# Fitting a nanobody to the strands of Hcp

A protein surface that mixes oily and polar side chains poses a chemical problem: a binder must cover the oily ones without leaving buried polar groups short of hydrogen bonds. The target here, the type VI secretion system needle protein Hcp from Gilvibacter, presents such a surface across its strands and loops.

Target sequence: MFGQDMPADSVKFPDDFFGRYTGMLTIDNGSNVQEIEMSFELSVTDTLGVYNYVLGYQGQAPREYLLKTVDAVKGLYQVDEQNDIVLDARLVGQTLISIFEVQGNLITTREEFFTDGRMIFEITMVQTDKPEISGGTSEEIPEVKSYPVRVVQRAYLTRRD

Starting nanobody: QVQLVESGGGLVQPGGSLRLSCAASGFTFNYYTVAWFRQAPGKEREGVSWLLALIYLPTYVDSVKDRFTISRHNANNTVYLQMNMLKPEDTAIYYCAATRRITWDKGESAYDYWGQGTQVTVSS

Co-folded model of the target and the binder:
Amino acid sequence: MFGQDMPADSVKFPDDFFGRYTGMLTIDNGSNVQEIEMSFELSVTDTLGVYNYVLGYQGQAPREYLLKTVDAVKGLYQVDEQNDIVLDARLVGQTLISIFEVQGNLITTREEFFTDGRMIFEITMVQTDKPEISGGTSEEIPEVKSYPVRVVQRAYLTRRD
Amino acid sequence: QVQLVESGGGLVQPGGSLRLSCAASGFTFNYYTVAWFRQAPGKEREGVSWLLALIYLPTYVDSVKDRFTISRHNANNTVYLQMNMLKPEDTAIYYCAATRRITWDKGESAYDYWGQGTQVTVSS
């Protein structure tokens, strides 16, 4: 047994979560709410520590990425888009989290996996050049930049056996 | 050389449907922000629908929300505008546009590549 003092409900990422998950993605941009079909797939490759990470959206070709292990003990991974873009990801508990910025758009992604074959997929997006600024009124009150959330995408996905 | 070619326009009765296509050559749509614009006779060209690069984020002008659907089919490098419940005020020349920028700017100056336009006429 790995680790004599590990909890009985310890899980192994990504091994315990391989499969294809499907469900409806809700897209809320503040003016409009839309639903589309979505899929997420996590599966083995021929290379140790490298896994298929595939996003499917209704009516689009799949986005075929790789999930690469950097330091499993620290929960450090990378999502390689196979186009010279590599995104850092961190596993905290059973949730894989990435935060990245491109051309003034800051994006947070979350994939939360459950042992019963469910997952939650979530993206948030803000514009980094449009903060709301408050505080900074004295030396005791620091200036704070707040970024209004422009888009939330969330899906409750179920692995198909 | 980058080219965008629209098709699928035509004459349709009110309440009808059309599907416009925008085929791209010289680049891959999946990393581009794409949009549909339209210009009615005597009016300025206006944005109709936008699909942001990177993440899947379709948006629509209020007048077409719930009637039009933008989609991207990267396998055949084509963007579609499905237009349902068409009204006479939808009569216009429709243009496909694209840019490498991941931009929230919905104006035409944000777009680098344009198709030739396709006529949509809604009349009984």
């Amino acid at each position: 047994m790995f680790g004599q003092d590990m909890p009985a409900d310890s899980v192994k990422f990504p091994d315990d979560f391989f499969g294809r998950y499907t469900g409806m993605l809700t897209i809320d941009n503040g003016s409009n709410v839309q639903e589309i079909e979505m899929s997420f797939e996590l599966s083995v490759t021929d290379t140790l520590g490298v896994y298929n990470y595939v996003l499917g959206y209704q009516g689009q070709a799949p986005r075929e990425y790789l999930l690469k292990t950097v330091d499993a003990v620290k929960g450090l991974y990378q999502v390689d888009e196979q186009n010279d873009i590599v995104l850092d990801a961190r596993l905290v508990g059973q949730t894989l989290i990435s935060i990245f910025e491109v051309q003034g758009n800051l994006i947070t992604t979350r994939e939360e996996f459950f042992t019963d074959g469910r997952m939650i997929f979530e993206i948030t997006m803000v514009q980094t050049d449009k903060p709301e600024i408050s505080g900074g009124t004295s030396e005791e009150i620091p200036e704070v930049k707040s970024y209004p959330v422009r888009v939330v995408q969330r899906a409750y996905l179920t692995r198909r056996d | 050389q980058v080219q965008l070619v629209e098709s699928g326009g035509g004459l349709v009765q009110p309440g009808g449907s059309l599907r416009l296509s925008c085929a791209a050559s010289g680049f891959t749509f999946n990393y581009y922000t794409v949009a549909w614009f339209r210009q009615a006779p005597g009016k300025e060209r206006e944005g109709v629908s936008w699909l942001l690069a990177l993440i899947y984020l379709p948006t629509y002008v209020d007048s077409v929300k719930d009637r039009f659907t933008i989609s991207r089919h990267n396998a055949n490098n084509t963007v579609y505008l499905q237009m349902n419940m068409l009204k006479p005020e939808d009569t216009a020349i429709y243009y496909c546009a694209a840019t490498r920028r991941i931009t929230w700017d919905k104006g035409e100056s944000a777009y680098d590549y344009w198709g030739q336009g396709t006529q949509v006429t809604v009349s009984s």

All structures and binding outcomes below are computed, and none comes from a measurement. Numbering runs sequentially along each chain, not by an antibody scheme.

## Step 1

Q: How does A53N, in the binder's CDR2 loop, compare with the starting design?

A: Predicted binding is improved, and this variant becomes the current lead. The starting design has no reliable placement on Hcp, whereas N53 hydrogen-bonds to target R63, including through the backbone. Its amide, which alanine lacks, may help locate the loop.

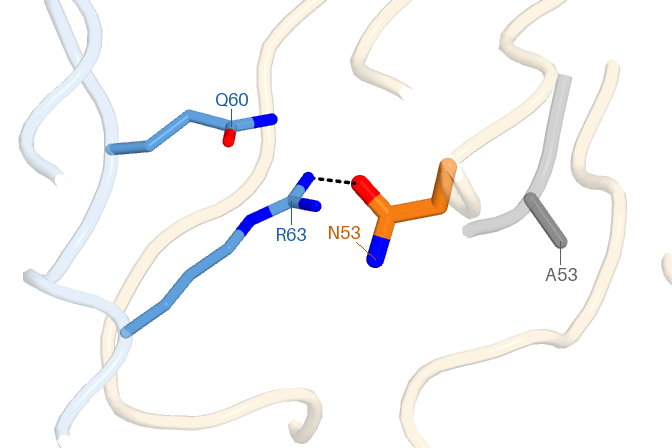
A53N near target Q60 and R63, with the old side chain gray, the new one orange and target residues blue. Throughout, dashed lines are the polar contacts of just the one model drawn; a bond that most other predictions lack is treated as absent in the text.

## Step 2

Q: What follows from F29Y+L51R+Y56D, spanning CDR1 and CDR2?

A: The variant ranks far worse and cannot be placed with confidence. In the lead, Y56 rests against target I36, Y57 and Q60, while binder F29 and L51 make little or no contact. Putting a charge in place of that ring may be costly, though the three effects cannot be separated.

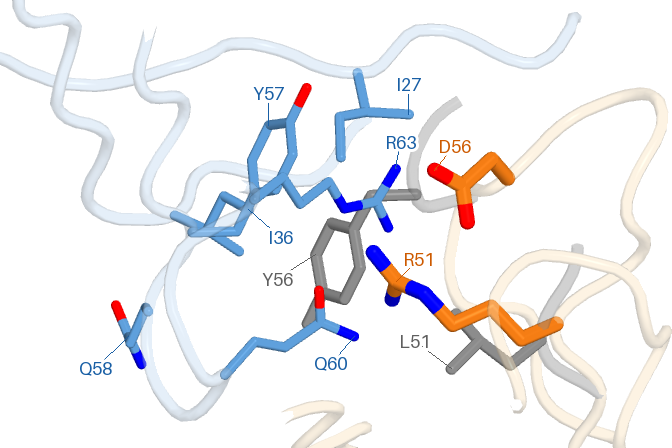
Y56D and L51R overlaid on the lead's pose, near target I36, Y57 and Q60.

## Step 3

Q: What does Y56P do in CDR2?

A: It reduces predicted binding. No dependable pose remains, possibly because the small proline ring cannot replace tyrosine's coverage of target I36, Y57 and Q60 in this lead.

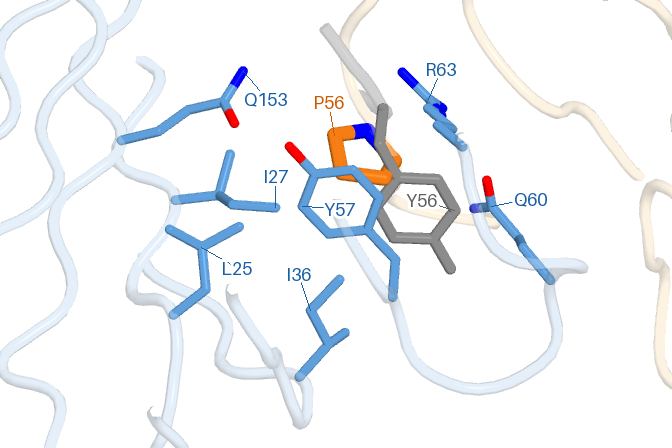
Y56P among target I36, Y57, Q60 and Q153.

## Step 4

Q: How does N30D in CDR1 fare?

A: It is predicted to be tolerated, ranking about the same, and is not kept. Binder N30 only grazes target N83 and aspartate finds no lasting partner, so little seems to be at stake.

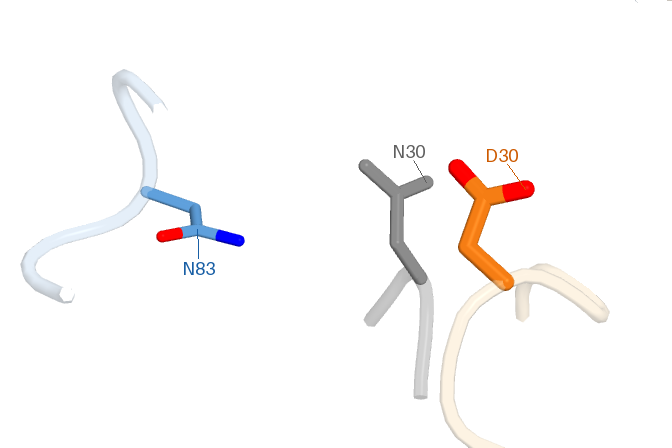
N30D beside target N83.

## Step 5

Q: What is the effect of Y31W+T59L+R100I, one substitution in each CDR?

A: Predicted binding is sharply reduced, and the placement becomes uncertain. Binder Y31 normally hydrogen-bonds to target E81 and lies against target I85, while binder T59 and R100 merely brush Hcp. Losing the tyrosine hydroxyl is a plausible cause, but it is not isolated here.

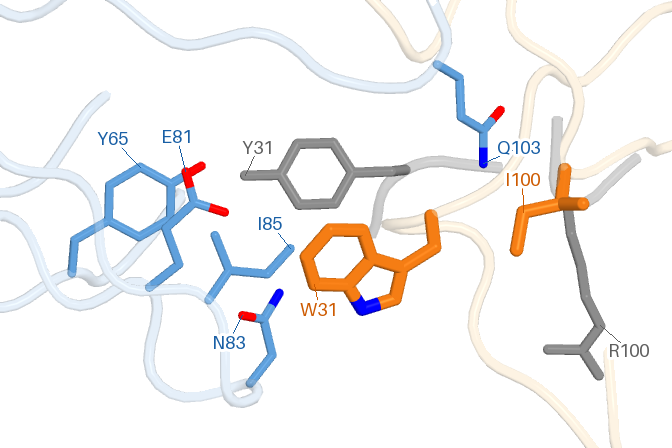
Y31W and R100I overlaid on the lead's pose, near target E81, I85 and Q103.

## Step 6

Q: Where does Y56P+P58F+I102M, in CDR2 and CDR3, rank?

A: It ranks better, and all three substitutions enter the current lead. Where P58 offers a backbone hydrogen bond to target Q34, F58 lays a ring against target I27, Q34 and I36. P56 retains packing with target I36 and Y57 and the backbone bond to target Q153. M102 preserves isoleucine's contacts and adds packing against target N105.

Binder N53 loses a bond to target R63, and binder L54 leaves target I107. Since Y56P alone ranks worse, its companions apparently compensate, perhaps by burying more nonpolar surface.

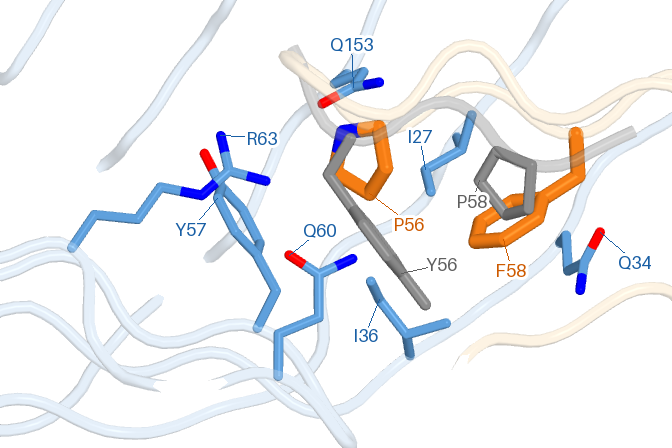
Y56P and P58F with target I27, Q34, I36, Y57 and Q153.

## Step 7

Q: What happens with N53F+I55P+P56T, all in CDR2?

A: The combination is predicted to be severely damaging, leaving no trustworthy pose. In the lead, N53 hydrogen-bonds to target Q60 and R63, and I55 sits against target M125 and Q153. Phenylalanine lacks a polar side chain, and moving the proline changes the backbone's freedom, so several substitutions could share the blame.

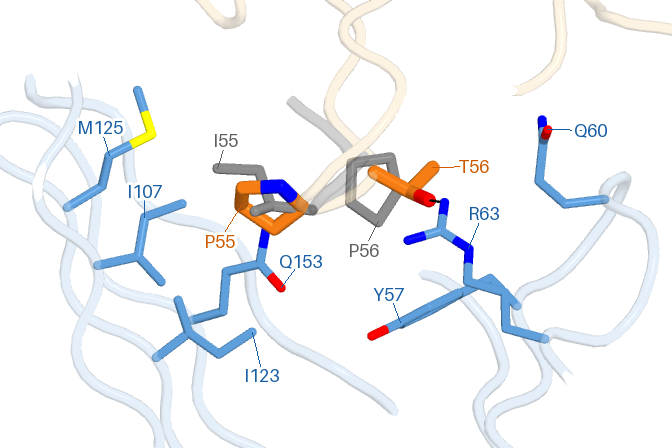
I55P and P56T near target Y57, M125 and Q153.

## Step 8

Q: How does the lead respond to L54F in CDR2?

A: Predicted binding is reduced, so leucine stays. F54 keeps the backbone bond to target R63 and reaches target F100 and V102. However, binder Y31 loses its contact with target V102, and binder Y60 its bond to target Q34. In this setting the larger ring may shift its neighbours, at a cost that new backbone bonds from binder R72 to target G59 and Q60 do not repay.

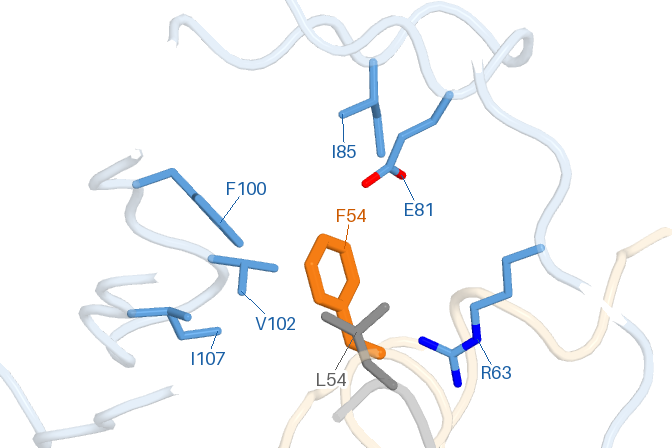
L54F with target R63, F100, V102 and I107.

## Step 9

Q: What comes of F58D in CDR2?

A: It ranks far worse, with no reliable placement. The ring that covers target I27, Q34 and I36 gives way to a short carboxylate, which probably cannot afford to shed water beside the isoleucines.

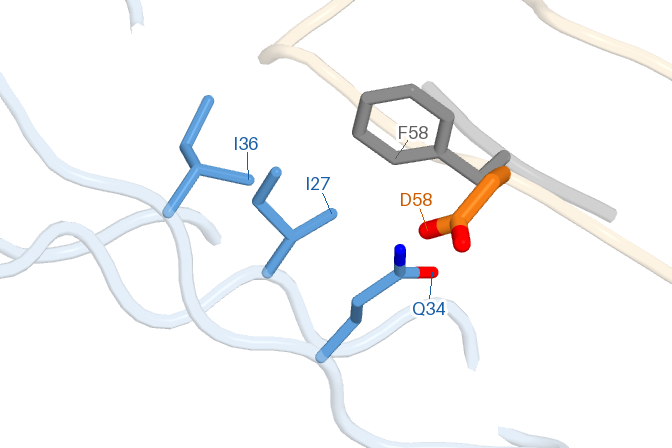
F58D overlaid on the lead's pose, beside target I27, Q34 and I36.

## Step 10

Q: How does P56V in CDR2 compare?

A: Predicted binding is essentially unchanged, and proline is retained. Valine also meets target I36 and Y57, as suits another small nonpolar residue. Yet its backbone bond to target Q153 is missing, and binder F58 and Y60 lose contacts, so the interface does not fully explain the tie.

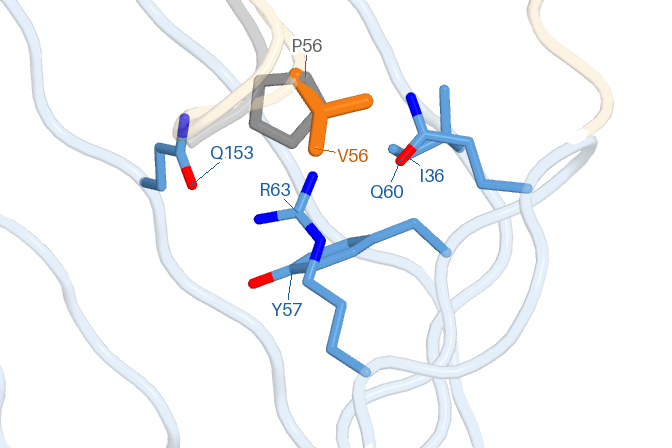
P56V near target I36, Y57 and Q153.

## Step 11

Q: What does F29S+L54F+L57N, in CDR1 and CDR2, produce?

A: This set is predicted to be advantageous and is carried forward. Position 57 trades leucine's contact with target V151 for packing and a hydrogen bond with target N29, pairing two amide-bearing residues. F54 now lies against target F100 and I107 rather than V102, and S29 skims target N83.

Binder F58 also gains a backbone bond to target N32, and binder Y31 settles against target E81. Given step 8, the value of F54 seems to depend on its companions.

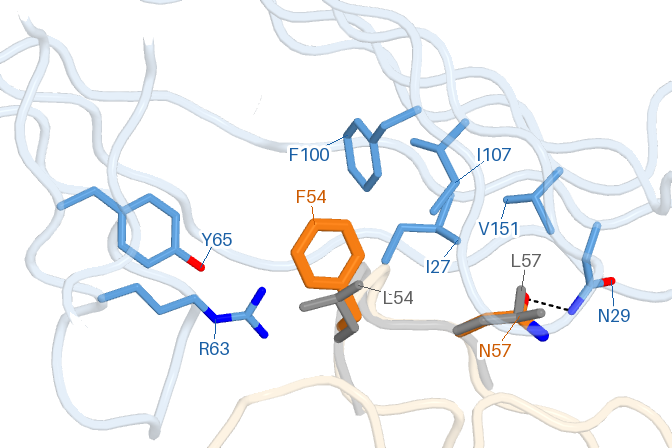
L54F and L57N with target N29, F100, I107 and V151.

## Step 12

Q: What is the result of Y111F in CDR3?

A: The ranking is about the same, and the lead stands. Neither ring makes steady contact with Hcp, which probably explains why the hydroxyl is dispensable.

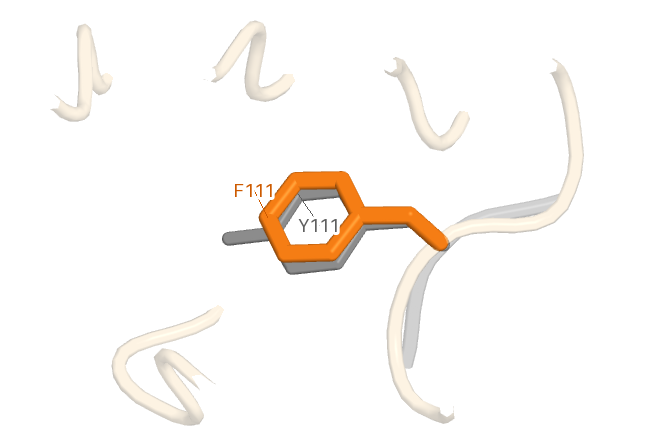
Y111F, with no target residue near enough to draw.

## Step 13

Q: How does R101Q in CDR3 fare?

A: Predicted binding is improved, and Q101 joins the current lead. Arginine rests against target Q103 while glutamine hardly reaches it, and binder I55 loses its packing with target Q153. These contacts do not explain the gain, though removing a positive charge might.

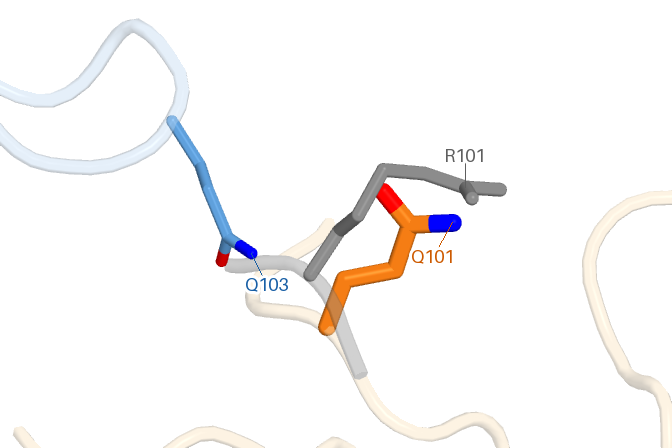
R101Q beside target Q103.

## Step 14

Q: What follows from N57L+F58P+Q101K, in CDR2 and CDR3?

A: The variant ranks far worse. L57 cannot make asparagine's hydrogen bond to target N29. P58 only grazes target Q34, giving up the ring's packing and the backbone bonds to target N29 and N32. Binder framework residues Y60 and K65 also lose their hold nearby, suggesting that this edge of the interface loosens. K101 remains marginal at target Q103 but may contribute too.

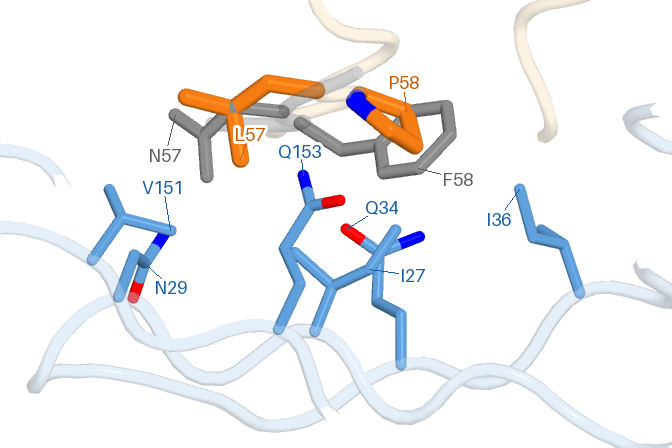
F58P and N57L near target I27, N29, Q34 and I36.

## Step 15

Q: What does Y31K do in CDR1?

A: It greatly reduces predicted binding. Tyrosine hydrogen-bonds to target E81 and nestles against target E81, I85 and V102. Lysine finds no steady partner despite the nearby acid, and binder N53 loses its bonds to target Q60 and R63. Opposite charge appears to be no substitute for a ring with a polar tip.

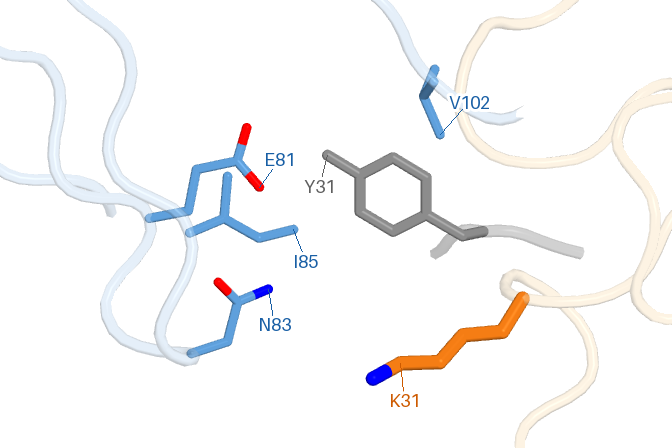
Y31K with target E81, N83, I85 and V102.

## Step 16

Q: Where does Q101K, in CDR3, rank on its own?

A: It ranks worse, so glutamine remains. Both side chains just brush target Q103, and binder I55 regains packing with target Q153, so the contacts offer no clear reason. With both lysine and arginine trailing glutamine, positive charge seems unfavorable here.

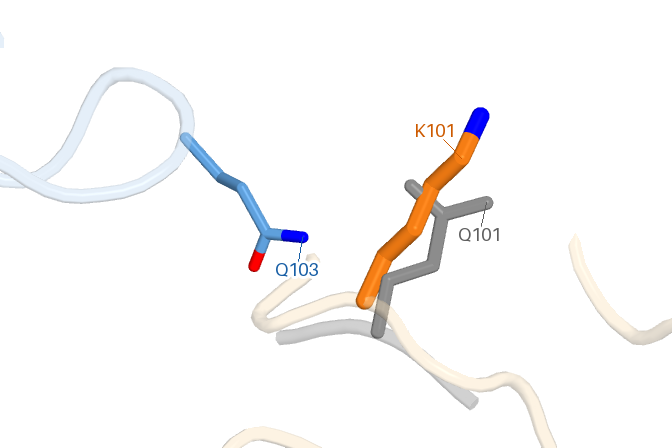
Q101K beside target Q103.

## What this target wants

The best design is the lead from step 13, carrying F29S+A53N+L54F+Y56P+L57N+P58F+R101Q+I102M. It ranks far better than the start and has a confidently predicted interface.

Final nanobody: QVQLVESGGGLVQPGGSLRLSCAASGFTSNYYTVAWFRQAPGKEREGVSWLLNFIPNFTYVDSVKDRFTISRHNANNTVYLQMNMLKPEDTAIYYCAATRQMTWDKGESAYDYWGQGTQVTVSS

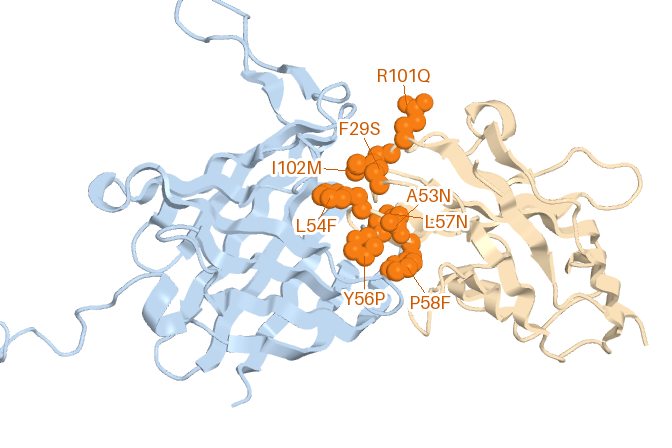
The whole final complex, with the target pale blue, the binder pale orange and side chains that differ from the start as orange spheres.

The predictions favor an interface centred on CDR2, combining backbone hydrogen bonds with nonpolar packing. They support an aromatic ring at binder position 58, over target I27 and I36, and asparagine at 53, beside target Q60 and R63. With F58 present, either proline or valine serves at 56. Binder I55 against target I107 and M125, N57 against target N29, and F54 against target F100 complete the loop's grip, although none is shown to help on its own.

On the flanks, the models prefer tyrosine at binder position 31, facing target E81 and I85, and neutral glutamine at 101. Binder M102 covers target V102 and N105, binder W104 reaches target M125 and V151, and framework residues such as Y60 and R72 extend the contact.

The predictions argue against aspartate at binder position 58, lysine at 31 and positive charge at 101. They also caution against taking Y56P or L54F out of context, since each ranks worse alone yet belongs to a combination that ranks better.